Our target is an anti-sigma factor antagonist from Bacteroidota. Its site is a mostly helical surface, with leucines and valines set among serines and basic side chains.

Here is the target: MDFKIDKLDGFMVVKVLKEKLDTNIAPNLKSEIVLLSGNGEKNILLDLSQCNYCDSSGLSSILVANRLCKNADGVFIISGLQPAVERLIAVSQLDTVLNIAPDVEDGIQMMRQSIGEK

And here is our starting minibinder, 93 residues long: MIEKLFELLEEFMKDPNSKEILEEIRQIVKQMNEEEIEKIDDPDEADEQVANVRIIMGIIKENGIDLSEVEKDLKIFLQNVLDRQDYLERISQ

This is the structural model for those sequences.
């Protein structure tokens, strides 16, 4: 099982259960986000706390998720970045494009505030 | 072409005085600009290219590699990918 998906009040929490967000699971993450988006879910919190590795395929799936949420006038937040993944995002200069929370609990608070302000 | 560019960059970091590897890098990036933009058929494919190019530009920056001409062409490629993505989203209405 690659993902755990929980619905909270007004948003979805998608947790990646594998240690590597790479070519092996990134297409599956993209497919899951597309399915959620197609069902009207526009507010998604991605929990990466179990991931110690991400490559360009993983980053691509994150960018798709961000774009789909933004295009639906929703909110996309990522959380729980381990050092290697955090570094990848920083060197790619995506830390100014993505909404990043230190952990899932802060991510939930950020999401609720963002939805309430809409 | 992006996979070959990753390979060439890794080889260049091991042999940064190689004029041959440098020229291969220059030609690959030039060819990407000439051929790869029009091959992007949907916004998700554009996101794949954005991810790839941003990582490559990050590798160049972090390793202090003097590839400023290549970096200029990569920035052009990134902007062209983003422009292509905007176009594709517009016509998919």
């Amino acid at each position: 099982m690659d993902f755990k998906i929980d619905k909270l009040d007004g948003f979805m929490v998608v947790k990646v259960l594998k240690e590597k967000l790479d070519t092996n699971i990134a297409p599956n993450l993209k497919s899951e986000i597309v399915l959620l988006s197609g069902n009207g879910e526009k507010n998604i919190l991605l929990d990466l706390s179990q991931c110690n590795y991400c490559d360009s395929s993983g980053l691509s799936s994150i960018l798709v998720a961000n774009r789909l949420c933004k295009n639906a006038d929703g909110v996309f937040i990522i959380s729980g970045l381990q050092p290697a993944v955090e570094r990848l995002i920083a060197v790619s200069q995506l830390d100014t494009v993505l909404n990043i929370a230190p952990d899932v609990e802060d991510g939930i608070q950020m999401m609720r505030q963002s939805i309430g302000e809409k | 072409m992006i996979e070959k560019l990753f390979e060439l960059l890794e080889e260049f970091m091991k042999d940064p005085n190689s004029k041959e590897i440098l020229e291969e890098i220059r030609q690959i990036v030039k060819q990407m600009n000439e051929e790869e933009i029009e091959k992007i058929d949907d916004p998700d494919e554009a996101d794949e290219q954005v991810a790839n190019v941003r990582i490559i530009m990050g590798i160049i920056k972090e390793n202090g590699i003097d590839l400023s001409e290549v970096e200029k062409d990569l920035k052009i490629f990134l902007q062209n990918v983003l422009d292509r993505q905007d176009y594709l989203e517009r016509i998919s209405q």

The structures and binding effects I describe may be plausible, but they are predictions, not measurements. Each mutant is built on the best design so far, the incumbent, and compared with it. Substituted residues are always the binder's, and the partners they touch are the target's.

We begin with D47I and Q85Y. Asp47, on the binder's third helix, lies against Leu63 and Val64 and forms a salt bridge with Arg67, which Gln85 grazes from the fourth helix. Carrying both, the modelled complex appears far less stable than the incumbent. No reliable pose emerges, and the lost charge pair is one suspect.

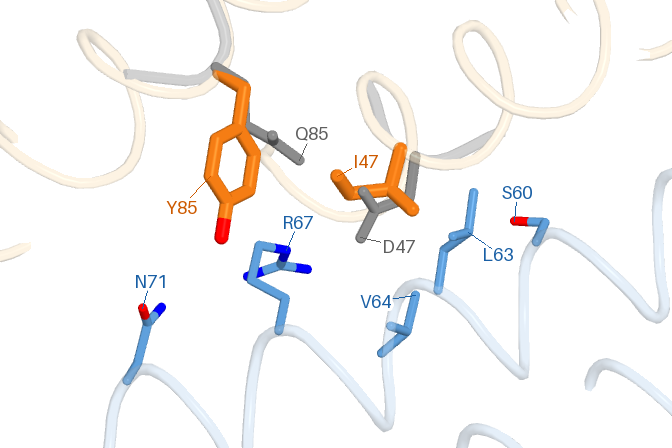
D47I and Q85Y overlaid on the earlier pose near target Leu63, Val64 and Arg67, with old side chains gray, new ones orange and target residues blue. Each close-up shows one of several predicted models, with close polar atoms joined by dashes; only those that persist from model to model count as bonds in the text.

Next come P43Q and R54L, both on helix three. Pro43 rests on Arg67, while Arg54 touches Ser92 and Leu94 and hydrogen-bonds to the Ser92 backbone. Basically, the pair pushes predicted binding sharply downward. The placement is uncertain, but leucine's side chain cannot supply that bond, which may matter.

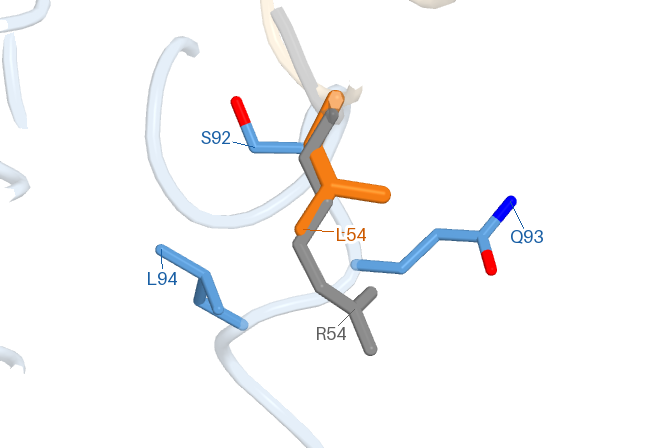
R54L beside target Ser92, Gln93 and Leu94.

Now take D47L and I55V. Asp47 pairs with Arg67, and Ile55, two turns along, covers Ser56, Leu59 and Leu88. Note that computed binding goes down a long way. Leu47 touches Leu63, Val64 and Arg67 without a salt bridge, the shorter Val55 reaches only Ser56, and binder Asp44 loses target Lys30. Binder Ala51 gains target Ser56, apparently too little compensation.

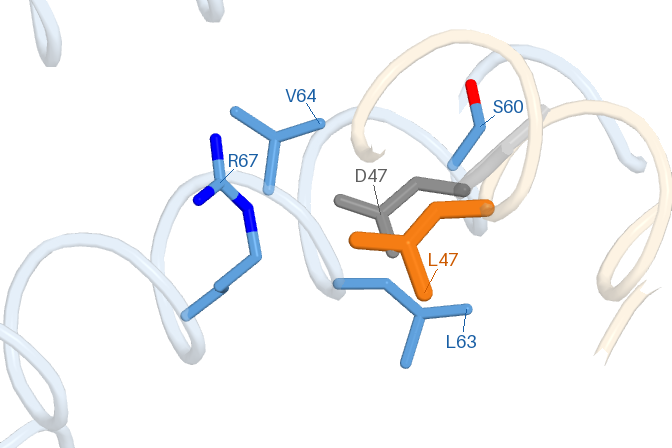
D47L against target Leu63, Val64 and Arg67.

In E10K with E89L, Glu10 on helix one has no lasting partner, while Glu89 on helix four pairs with Arg67 and hydrogen-bonds to Asn71. Once evaluated, this binder is predicted to bind far more weakly. Lys10 finds no steady partner either, and Leu89 only brushes Arg67 and Asn71, so the lost polar bonds are the likelier cause.

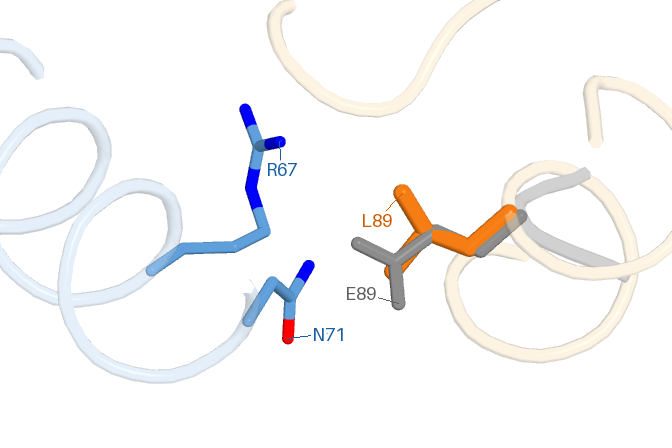
E89L facing target Arg67 and Asn71.

What about V50W and N52T? Midway along helix three, Val50 leans on Leu63 and Asn52 hydrogen-bonds to Ser56. Introducing them greatly lowers the expected affinity. With no dependable pose, I can only suggest that tryptophan is too bulky or threonine too short.

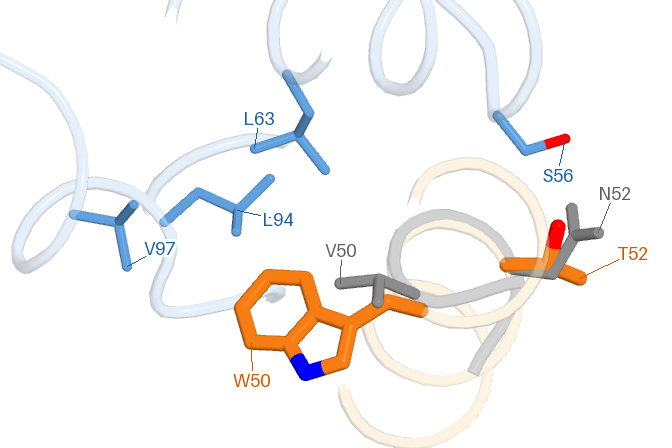
V50W and N52T near target Ser56, Leu63 and Leu94.

Then we have D44P and N52L. Asp44 touches Val64 and forms salt bridges with Lys30 and Arg67, and Asn52 bonds to Ser56. With these aboard, the computed complex looks much less stable, and its geometry is unresolved. Proline removes the charge and could disturb the helix, though the leucine may contribute.

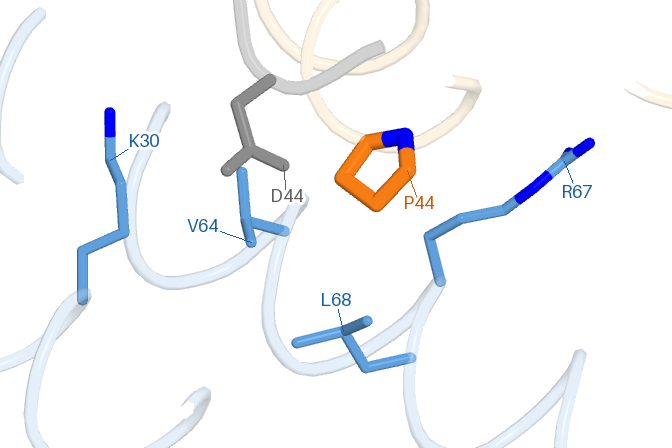
D44P near target Lys30, Val64 and Arg67.

Consider A51L with E62K. Ala51 sits against Leu59 and Ser60, and Glu62, late in helix three, pairs with Arg87 and touches Val91. In short, they drive modelled binding steeply downward. No clear arrangement emerges; leucine may crowd a tight spot, and lysine may repel Arg87.

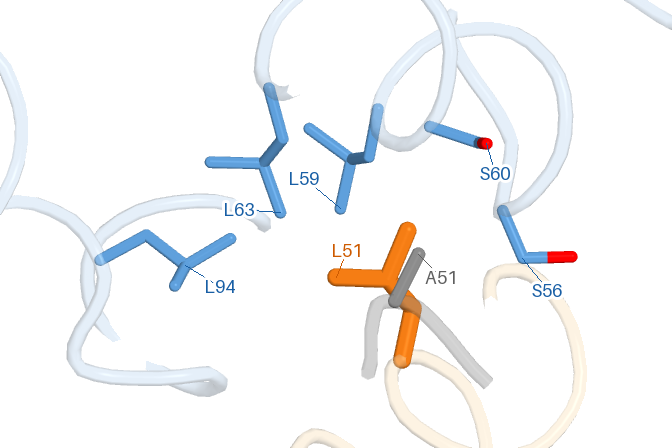
A51L among target Leu59, Ser60 and Leu63.

D47E and E89K change two acidic partners of Arg67. Notice that predicted binding drops heavily. The new contacts cannot be trusted, but lysine would put like charges together, and glutamate may be too long at position 47.

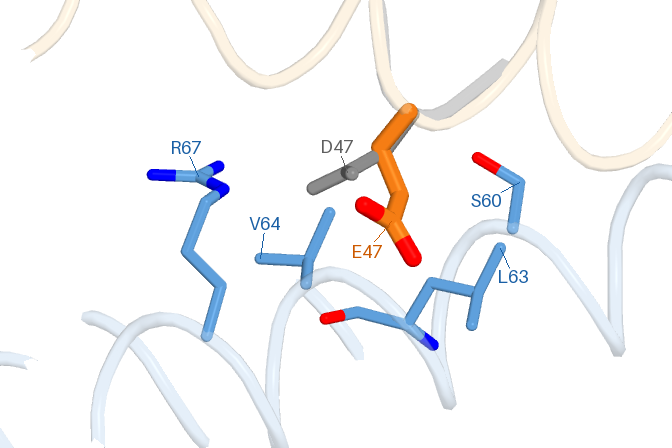
D47E overlaid on the earlier pose beside target Leu63, Val64 and Arg67.

With E62H and E89D, we revisit the glutamates that pair with Arg87 and Arg67, respectively. On evaluation, this binder is expected to bind more weakly, though the drop is milder than the earlier ones. Asp89 keeps both bonds to Arg67 and Asn71, and binder Gln85 settles against Arg67. His62 holds nothing steadily, which may explain the decline.

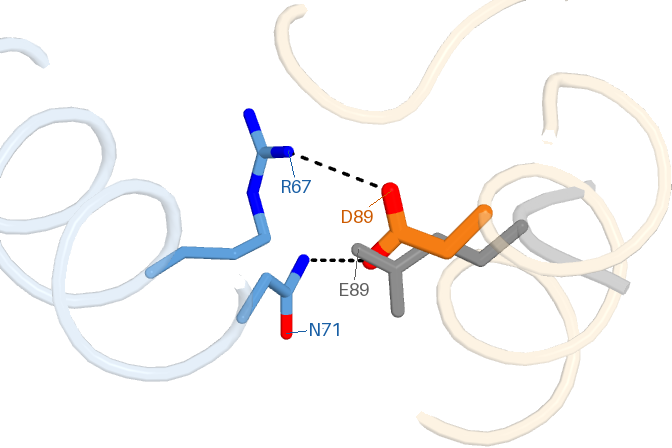
E89D beside target Arg67 and Asn71.

D47R and E62Y replace the aspartate paired with Arg67 and the glutamate paired with Arg87. Putting them into the binder cuts its computed affinity severely. There is no convincing pose, plausibly because both charge pairs go and arginine would now face arginine.

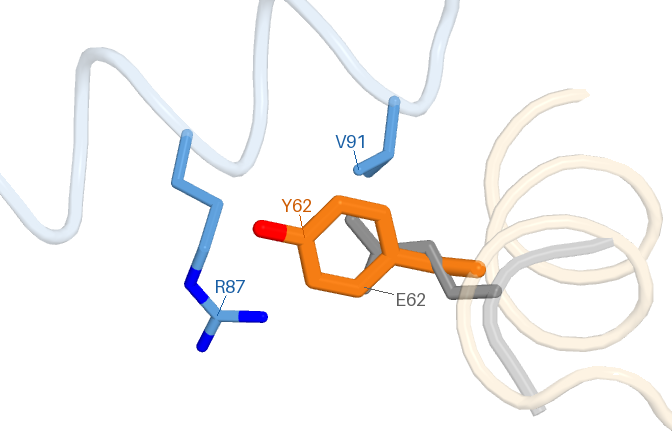
E62Y overlaid on the earlier pose near target Arg87 and Val91.

Now for N52L and R54Y, where the old side chains hydrogen-bond to Ser56 and the Ser92 backbone, respectively. Carrying these, the predicted complex appears far less stable. Leu52 still touches Ser56, and Tyr54 touches Ser92 and Leu94, but both bonds vanish. Binder Ile55 also loses target Leu88, while binder Gln85 gains target Arg67. Packing seems a poor replacement for those bonds.

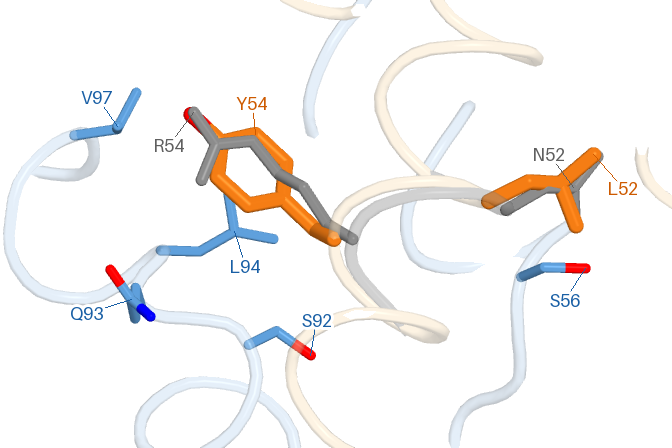
R54Y and N52L near target Ser56, Ser92 and Leu94.

Our next mutant has I65L, in a loop, and E71Y, on helix four. Neither original residue holds the target steadily. Basically, the pair pushes predicted binding upward, and it replaces the starting design as incumbent. Leu65 still has no steady partner, Tyr71 grazes Gln93, and binder Ala51 picks up target Ser56. These small changes do not really explain the gain.

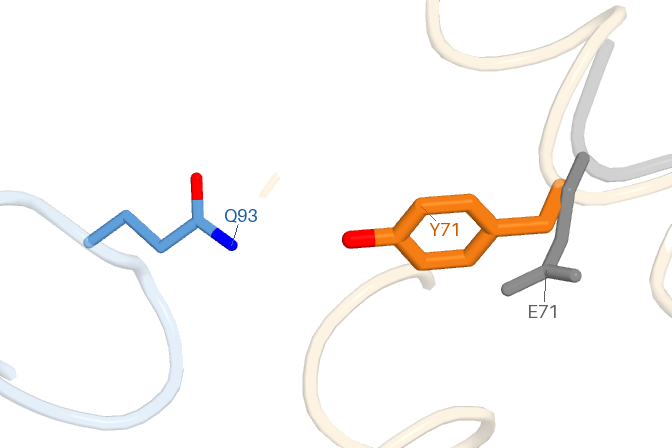
E71Y near target Gln93.

On that background come D44T and R54M. Asp44 bridges Lys30 and Arg67, and Arg54 now bonds to the backbones of both Ser92 and Gln93. Note here that modelled binding goes far down. The pose is indeterminate, but neither new side chain is charged, and losing polar anchors on both sides of the site is a likely cause.

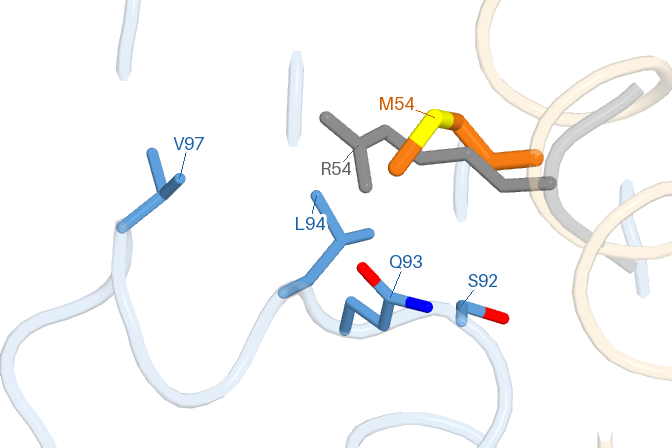
R54M beside target Ser92, Gln93 and Leu94.

Take K61Y with E89Y. Lys61, on helix three, skims Gln93, while Glu89 holds Arg67 and Asn71. Evaluated against the incumbent, this binder is predicted to bind much more weakly. It has no trustworthy placement, though the result fits the other mutants that lose the acid at 89.

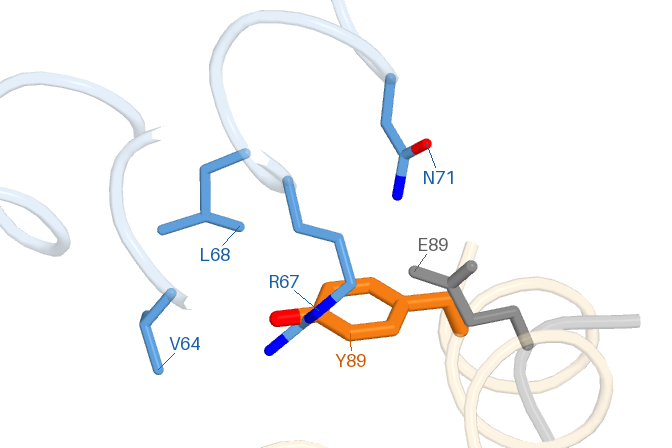
E89Y overlaid on the earlier pose near target Arg67 and Asn71.

D47L and R54M change the aspartate facing Arg67 and the arginine bonded to Ser92 and Gln93. Introducing both lowers expected affinity drastically. No definite pose remains, and I suspect that extra hydrophobic surface cannot repay the lost polar bonds.

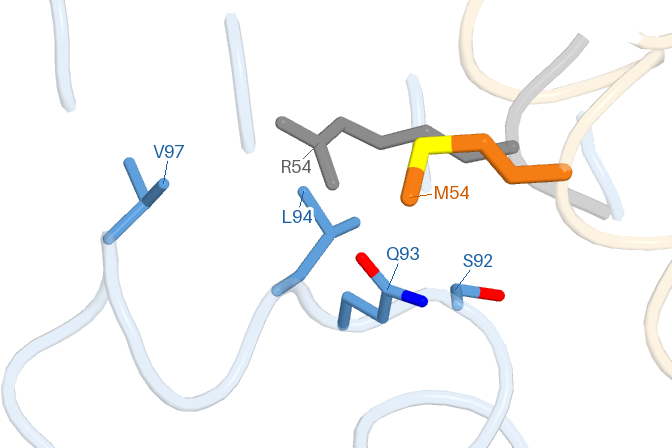
R54M with target Ser92, Gln93, Leu94 and Val97.

Now consider E11Q and K61R. Glu11, on helix one, has no steady partner, and Lys61 only skims Gln93. Carrying this pair, the modelled complex appears more stable than the incumbent, so both are kept. Arg61 lies against Gln93 and hydrogen-bonds to the Val91 backbone, while Gln11 makes no lasting contact. Arginine's reach is the likelier explanation, although neither substitution is tested alone.

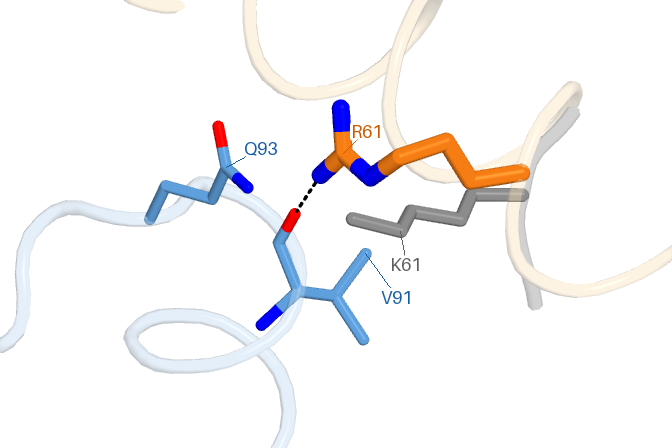
K61R beside target Val91 and Gln93.

That mutant is our best overall. It carries E11Q, K61R, I65L and E71Y, has a confidently modelled interface, and is predicted to bind far better than the start.

Here is its sequence: MIEKLFELLEQFMKDPNSKEILEEIRQIVKQMNEEEIEKIDDPDEADEQVANVRIIMGIIRENGLDLSEVYKDLKIFLQNVLDRQDYLERISQ

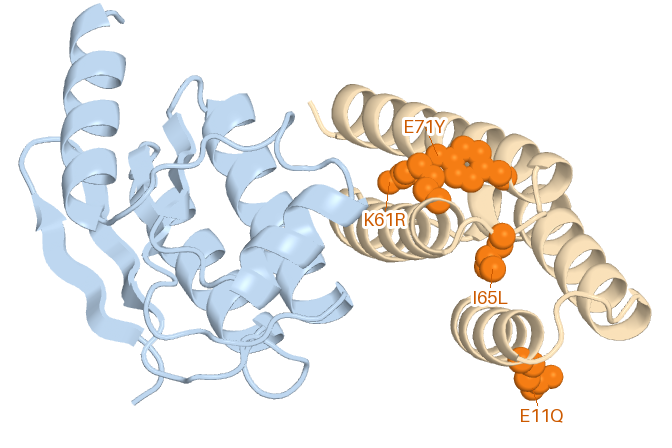
The final complex, with the target pale blue, the binder pale orange and side chains changed from the start as orange spheres.

So what does this target want? Because substitutions come in pairs, each position's role is an inference. The predictions favor acids around target Arg67: binder Asp44, which also reaches target Lys30, binder Asp47, and binder Glu89, which also bonds to target Asn71. Along the binder's third helix, they favor modestly sized Val50, small Ala51 and the reach of Ile55 against the target's leucines, with binder Asn52 bonding to target Ser56.

They also favor binder arginines at 54 and 61, donating hydrogen bonds to the target backbone from Val91 to Gln93. Binder Glu62 seems worth keeping against target Val91, although its salt bridge is absent from the final model. And they discourage reversing the interface's acidic charges, adding bulk at 50 or 51, and trading its polar bonds for hydrophobic contact.